The target is a YCII-related domain-containing protein from Actinomycetes: MEFALLVFGQETDWDRMTPQEREERFTANRAYGRAMTEAGVRIVYGARLARPACAEHEERAGEGVREVGGLWIIDVPSEEEALSWARAMPLSDSGRVEVRRCDGPPRDRESARPPA

The starting nanobody, numbered sequentially along its chain, is: QVQLVESGGGSVQAGGSLRLSCAASGTTSNIVRMGWFRQAPGKEREGVAALYIVIRGTYYADSVKGRFTVSLDNAKNTVYLQMNSLKPEDTALYYCAAKVPETVGGTVRLFSIYWGQGTQVTVSA

Structure prediction before any mutation:
């Protein structure tokens, strides 16, 4: 079954991070993807999402919690296993992840992207 | 329930080294992040170092980067803090903390925090 892991509230402003903080974030995301692959989890897709550019979203970024900043789509046998991976995600103290089952046909292999 | 026991504190002169240990026991399989905090007399408790268990990622306060190293012995459920080039301002009560995720309606957060009793570190000028 395919599940979306929707990541919120990790950094409220990517533009203000130092290059080192960005590299630590990328390193953490690669390590997380590697841990899933080594456990036999198929990663259908993974991406960090650009911050919304509209003025309304810029103001809301200071409030912290409402915008999705990243996602993983993973193929695991159950919601319990998807939640187990969500619990293992390297989140900041303000970060959270929402687990949502993909409600539709599975993506073909050409829509899958290997982690960076 | 998670129990944390720190050890390895003591007195050392400036420039010296100490290694702190934090042994975790109880229902440790749910621990996803462990960290070290410190509190000097009359000051607020501050984060020192953190380790993400699954990815083995490490994070440090700016005041200790390059001097302190956090590591994990997974077989012993024990986290270490290697403290090198110690300074008098490192004098504090050092606490181990463990974070356990909490799930509410399909949402996961790091929410429950377990604390050790603390171990004293004293650095003489």
């Amino acid at each position: 079954m395919e599940f979306a892991l929707l990541v919120f509230g990790q950094e409220t402003d990517w533009d203000r991070m130092t290059p080192q903080e960005r590299e630590e974030r990328f390193t953490a995301n690669r390590a997380y993807g590697r841990a899933m692959t080594e456990a036999g989890v198929r990663i259908v897709y993974g991406a960090r999402l650009a911050r919304p550019a509209c003025a309304e979203h810029e103001e809301r970024a200071g409030e912290g919690v409402r915008e999705v900043g990243g996602l993983w789509i993973i193929d695991v046998p159950s919601e319990e296993e998807a939640l187990s991976w969500a619990r293992a995600m390297p989140l900041s103290d303000s970060g959270r992840v929402e687990v949502r089952r993909c409600d539709g046909p599975p993506r073909d292999r050409e829509s899958a992207r290997p982690p960076a | 329930q998670v129990q944390l026991v720190e050890s390895g504190g003591g007195s050392v002169q400036a420039g010296g080294s100490l290694r702190l240990s934090c042994a975790a026991s109880g229902t440790t399989s749910n621990i996803v992040r462990m960290g070290w905090f410190r509190q000097a007399p009359g000051k607020e408790r501050e984060g020192v170092a953190a380790l993400y268990i699954v990815i083995r990622g490490t994070y440090y306060a700016d005041s200790v980067k390059g001097r302190f190293t956090v590591s994990l012995d997974n077989a012993k459920n024990t986290v270490y803090l290697q403290m090198n080039s110690l300074k008098p301002e490192d004098t504090a009560l050092y606490y181990c903390a463990a974070k356990v995720p909490e799930t509410v309606g399909g949402t996961v957060r790091l929410f429950s925090i377990y604390w050790g009793q603390g171990t004293q570190v004293t650095v003489s000028a």

Every structure and binding effect described here is predicted by computation rather than measured.

What happens when the binder's CDR3 takes the change Leu110→Val? The variant underperforms in silico. Leu110 only grazes the target's Leu91, and with valine there is no reliable model of the complex, so contacts cannot explain the loss. The starting design remains the parent, meaning the best design so far.

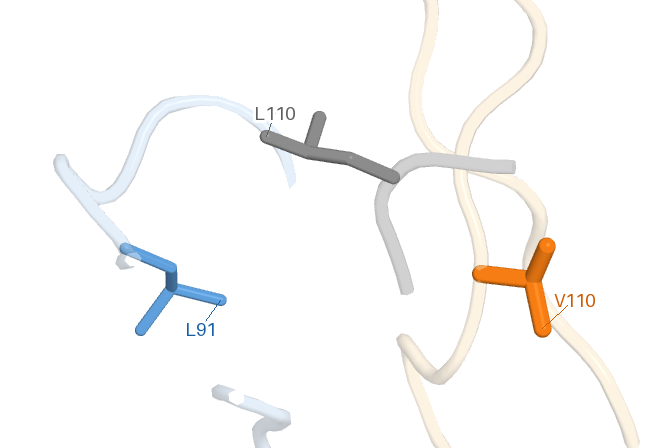
Leu110→Val beside the target's Leu91, with the old side chain gray, the new one orange and target residues blue. Dashes in these pictures mark polar contacts in a single prediction; a bond that most other predictions lack is treated as absent in the text.

How do Gly106→Lys and Val108→Phe fare together in CDR3? They are expected to hurt, and neither is kept. In the parent, these positions form backbone hydrogen bonds with the target's Val99 and Val97, respectively, and Val108 rests against the target's Ala86 and Arg87. Bulkier side chains might disturb this strand pairing, but the variant's placement is uncertain.

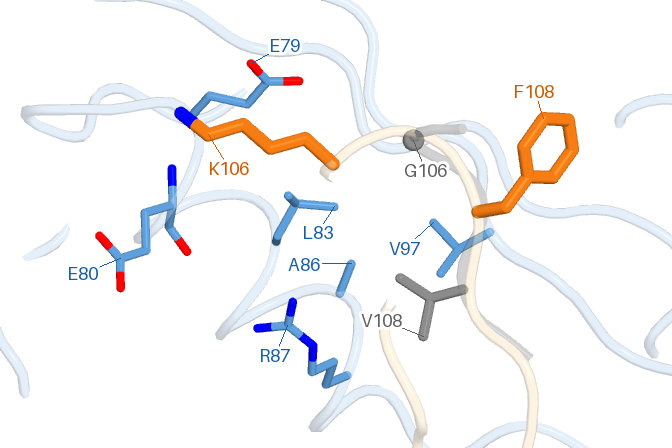
Gly106→Lys and Val108→Phe, laid onto the parent's pose near the target's Glu79, Leu83, Ala86, Arg87 and Val97.

What about Tyr52→Met in CDR2 with Leu110→Pro? Predicted binding is about the same, and the parent stays. Tyr52 lies against the target's Pro90 and hydrogen-bonds to the backbone of its Leu91. Methionine lacks tyrosine's ring and hydroxyl, but without a dependable pose we cannot tell what either new residue does.

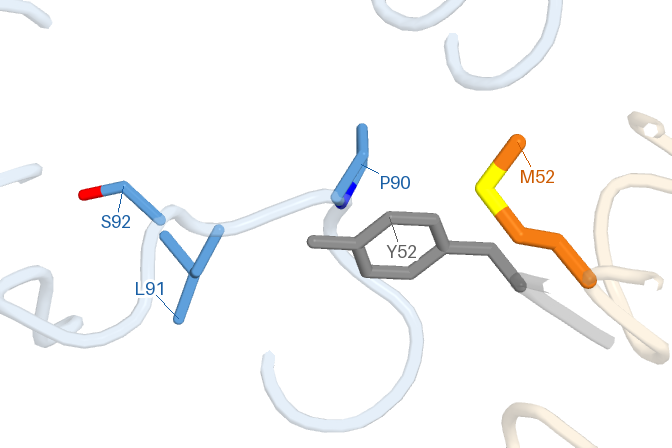
Tyr52→Met near the target's Pro90, Leu91 and Ser92.

What follows from Val32→Leu in CDR1 and Gly106→Leu in CDR3? The modelled interaction gets much stronger, and this variant becomes the parent. Val32 hardly reaches the target's Arg87, whereas Leu32 settles against the target's Ala88. Leu106 preserves the backbone bond to the target's Val99 and adds side-chain contact with that residue, Glu79 and Leu83.

Elsewhere, the binder's Thr107 gains contact with the target's Glu98, while the binder's Arg33 loses a hydrogen bond. Burying more nonpolar surface plausibly drives the gain, though neither leucine can be credited alone.

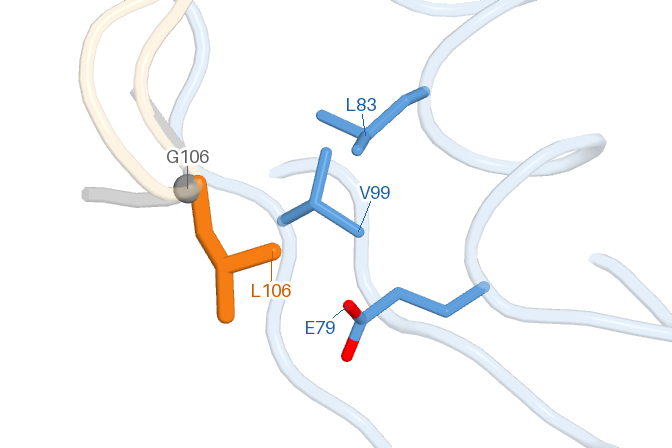
Gly106→Leu beside the target's Glu79, Leu83 and Val99.

How does CDR2 respond to Val54→Met and Ile55→Leu? The pair is predicted to impair binding greatly and is dropped. Val54 touches the target's Ala88, and Ile55 nestles among the target's Ala31, Tyr32, Ala35 and Pro90. Both replacements are hydrophobic too, so shape may matter here, although the variant yields no trustworthy pose to confirm it.

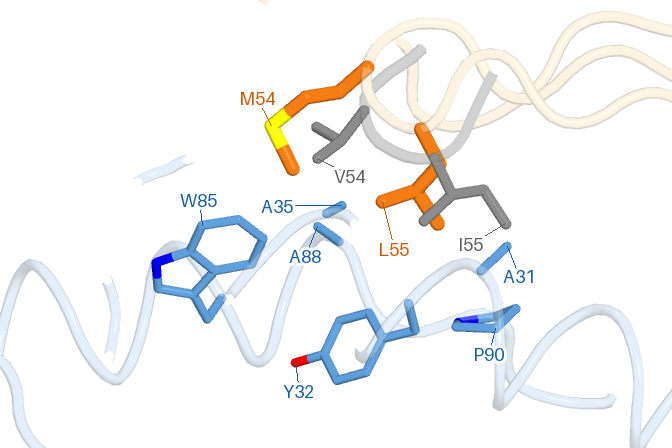
Val54→Met and Ile55→Leu near the target's Ala31, Tyr32, Ala35, Ala88 and Pro90.

And if Val54→Ser is combined with Leu110→Val? This variant outperforms the parent in silico by a wide margin and replaces it. The smaller Ser54 only brushes the target's Ala88, while Val110 meets the target's Asp93, where Leu110 had no stable contact. The binder's Leu32 now reaches the target's Met89, and its framework Gly47 and CDR2 Tyr52 hydrogen-bond to the target's Gln20 and Glu24, respectively. Its Pro101 and Phe111 lose some packing.

These scattered shifts suggest that the binder settles differently. Leu110→Val alone underperformed in the starting design, so its value seems to depend on the surrounding sequence.

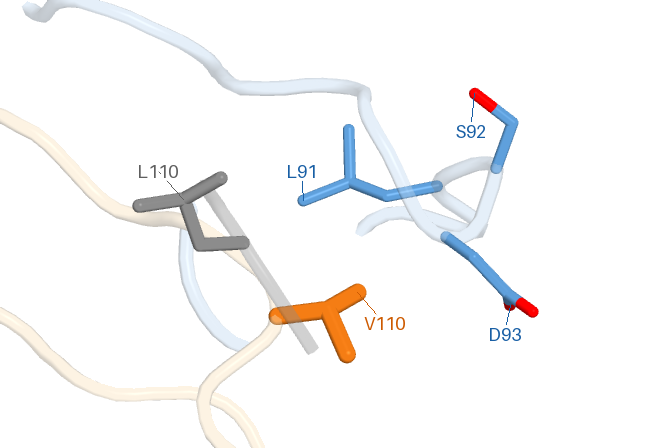
Leu110→Val near the target's Leu91, Ser92 and Asp93, with the earlier binder laid onto the new pose.

What does reversing a CDR3 charge with Arg109→Glu do? It is expected to hurt badly, so arginine stays. Glu109 still lies against the target's Arg96 and adds a salt bridge to the target's Arg66, which looks attractive. However, the binder's Leu106 loses its packing against the target's Val99, and its Val110 loses the target's Asp93. Those losses may outweigh the new charge pair.

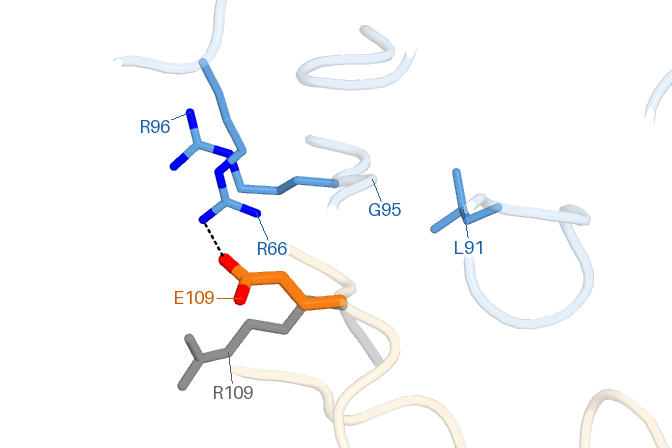
Arg109→Glu near the target's Arg66 and Arg96.

How do Tyr59→Asn in CDR2 and Val110→His in CDR3 compare with the parent? The modelled interaction gets much weaker, and both are discarded. Tyr59 spans the target's Gln20, Glu23 and Glu24 and hydrogen-bonds to the Gln20 backbone, whereas the shorter Asn59 reaches only Glu24. His110 finds no lasting partner. The contacts recently gained by the binder's Leu32, Gly47 and Tyr52 also disappear. Either change could be responsible.

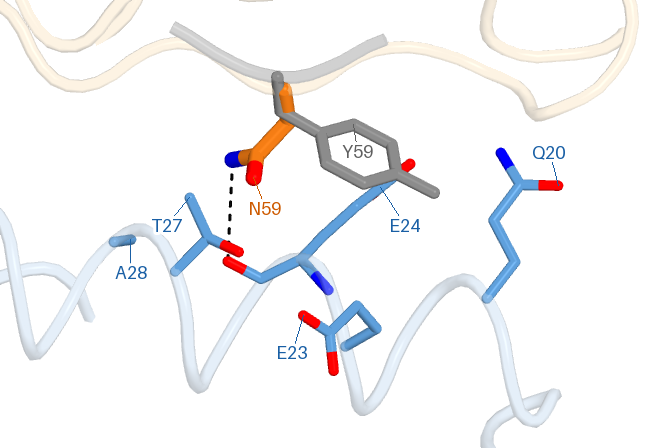
Tyr59→Asn beside the target's Gln20, Glu23 and Glu24.

What if Leu32→Val and Leu106→Gly restore the starting residues? The variant underperforms heavily in silico, with no convincing pose, and the leucines stay. In the parent, Leu32 covers the target's Ala88 and Met89, and Leu106 contacts the target's Glu79 and Val99. The result supports the value of this pair without separating their contributions.

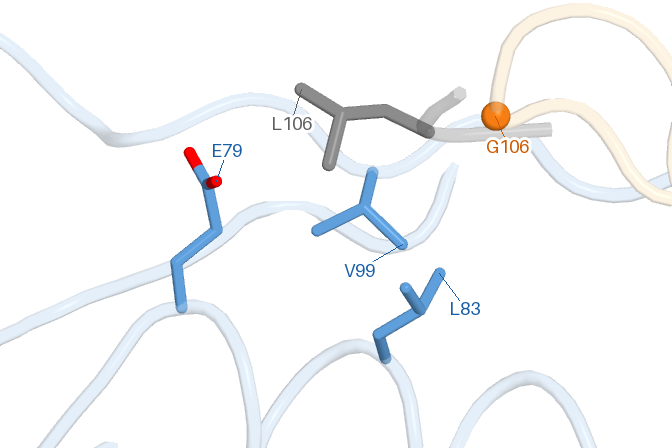
Leu106→Gly, laid onto the parent's pose near the target's Glu79, Leu83 and Val99.

Where do Tyr59→Phe and Leu106→Phe lead? Together they are predicted to impair binding severely, so the parent stands. Phe59 has no hydroxyl to bond with the target's Gln20, and it lies against the target's Glu24, Thr27 and Ala28. Phe106 keeps the backbone bond to the target's Val99 but no longer packs against it. The binder's Lys99 also loses a hydrogen bond to the target's Leu91.

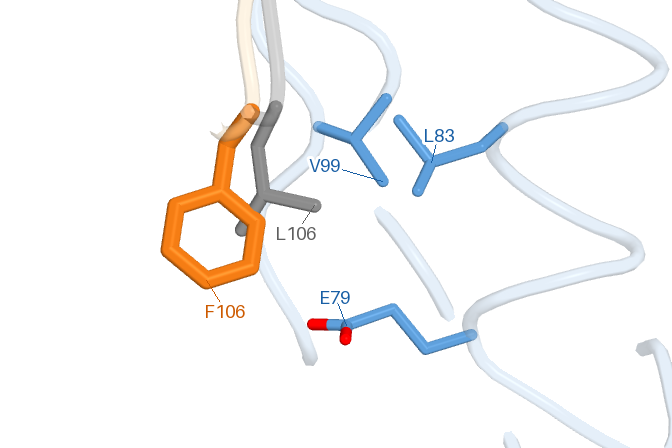
Leu106→Phe beside the target's Glu79, Leu83 and Val99.

What does Tyr59→Phe do by itself? It is expected to hurt, though less than the pair, and is not kept. The ring touches the target's Glu24 and Ala28 but leaves Gln20 and Glu23, and the binder's Gly47 and Tyr52 lose their hydrogen bonds nearby. The hydroxyl probably helps position this part of the binder. The milder loss also suggests that Phe106 carried a cost of its own.

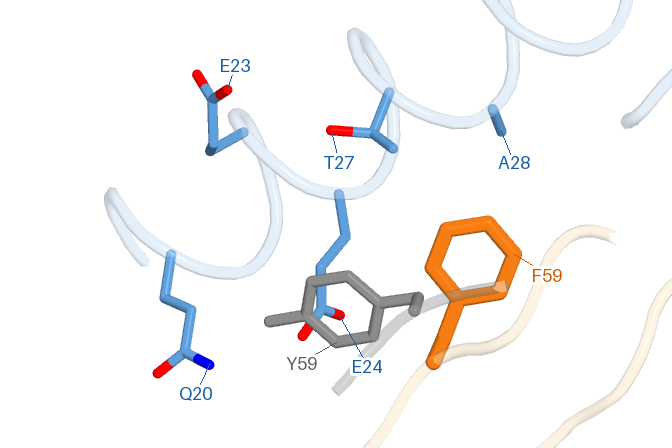
Tyr59→Phe near the target's Gln20, Glu23, Glu24 and Ala28.

How does Pro101→Ile in CDR3 fare? It is predicted to improve binding, and the variant becomes the parent. Proline makes only glancing contact with the target's Arg87, while isoleucine lies firmly against it. Arginine's charged tip sits on a hydrocarbon stalk, which probably offers the branched side chain a useful surface.

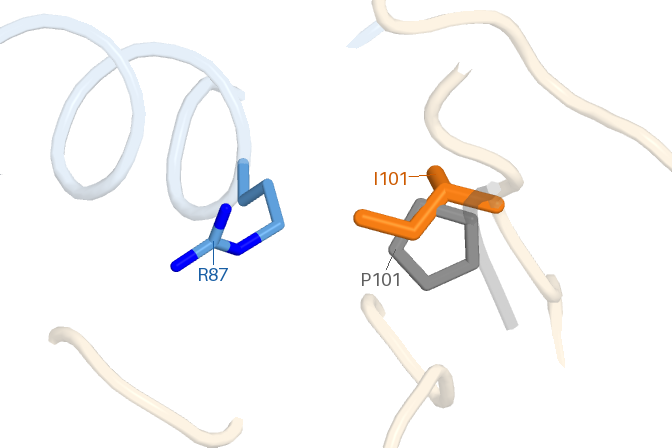
Pro101→Ile beside the target's Arg87.

What about Ser54→Thr in CDR2? The modelled interaction is essentially unchanged, so serine stays. With its extra methyl group, threonine makes fuller contact with the target's Ala88, and the binder's Lys99 gains packing against the target's Asp93. Neither brings a clear benefit.

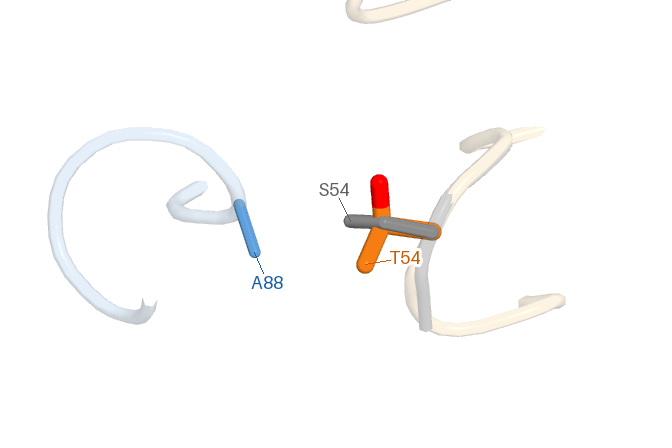
Ser54→Thr beside the target's Ala88.

What comes of Ala50→Ile in CDR2 with Ile101→Leu? The variant performs about like the parent in silico and is not adopted. Ile50 presses against the target's Glu24, which alanine scarcely reaches, and Leu101 maintains contact with the target's Arg87. Meanwhile, the binder's Arg33 loses its salt bridge to that same Glu24, and its Val108 loses packing against the target's Val97. Gains and losses may cancel.

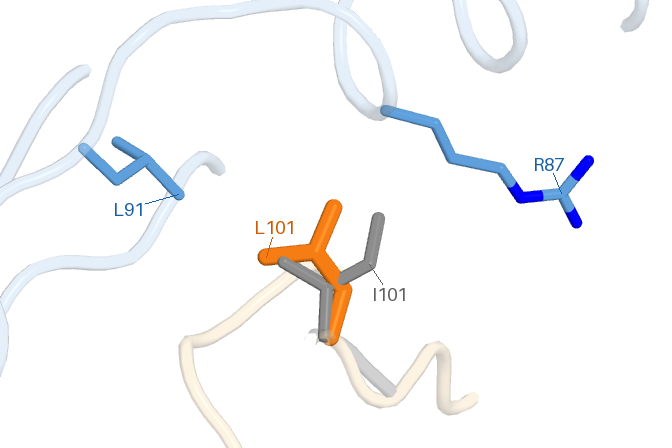
Ile101→Leu near the target's Arg87 and Leu91.

What happens when Arg109→Glu comes with Phe111→Asp in CDR3? Predicted binding holds roughly level, and the parent is retained. Glu109 removes a positive charge close to the target's Arg96 and again forms a salt bridge with the target's Arg66. Neither residue at binder position 111 makes a lasting contact. The earlier penalty for Glu109 is absent, but both Asp111 and the parent's Ile101 are new since then, so the reason is unresolved.

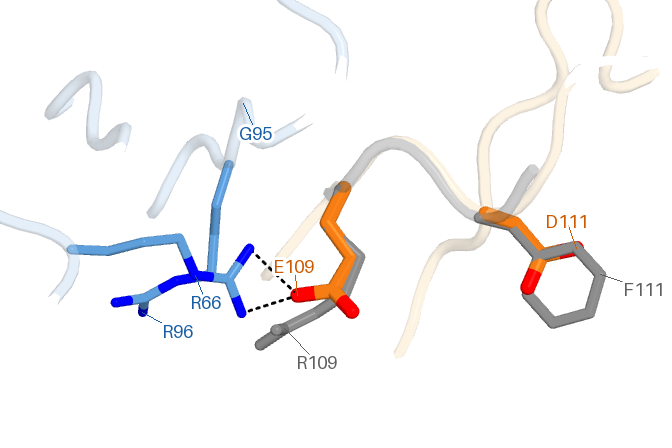
Arg109→Glu and Phe111→Asp, with the target's Arg66, Gly95 and Arg96.

And what of Asn30→Asp in CDR1? It is expected to make little difference and is not carried forward. Asn30 has no steady partner, while Asp30 forms a salt bridge with the target's Arg87. Water may compete for these charges, leaving little net gain.

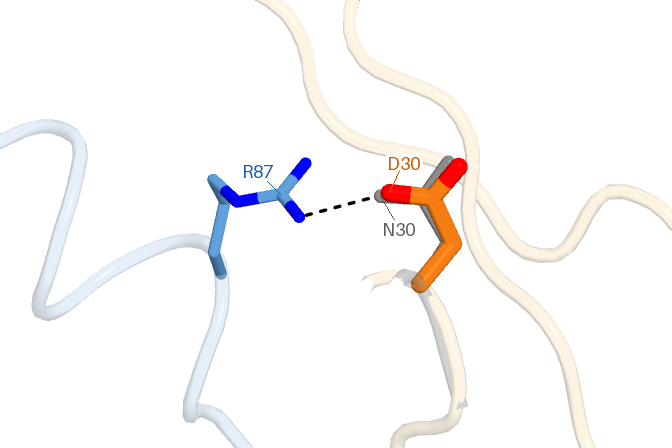
Asn30→Asp beside the target's Arg87.

The best design overall carries Val32→Leu, Val54→Ser, Pro101→Ile, Gly106→Leu and Leu110→Val. It far outperforms the start in silico, and its interface is modelled with confidence.

Its sequence is: QVQLVESGGGSVQAGGSLRLSCAASGTTSNILRMGWFRQAPGKEREGVAALYISIRGTYYADSVKGRFTVSLDNAKNTVYLQMNSLKPEDTALYYCAAKVIETVGLTVRVFSIYWGQGTQVTVSA

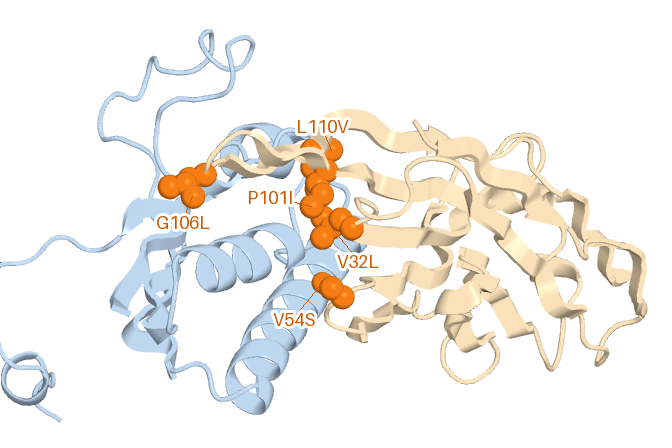
The whole final complex, with the target pale blue, the binder pale orange and side chains that differ from the start as orange spheres.

For this target, the predictions favor a CDR3 whose backbone pairs with the target's Gly95, Val97 and Val99 through binder positions 110, 108 and 106. They favor aliphatic side chains along that stretch, with valine at 108 and 110 and leucine at 106, plus isoleucine or perhaps leucine at 101 against the target's Arg87. The binder's Lys99 supplies a salt bridge to the target's Asp93.

Outside CDR3, the preferred models place leucine at 32 over the target's Ala88 and Met89, a small serine or threonine at 54, and isoleucine at 55 against the target's Ala31, Tyr32 and Ala35. The binder's Arg33 and Tyr52 engage the target's Glu24, and position 59 does best as tyrosine, hydroxyl included, along the same helix.

The predictions argue against replacing the binder's Tyr59 and, less firmly because they were tested only in pairs, against phenylalanine at 106 or 108, histidine at 110, and methionine at 54 with leucine at 55. Added salt bridges to the target's Arg66 or Arg87 bring no predicted gain, so close nonpolar packing that preserves the existing hydrogen bonds looks the better route.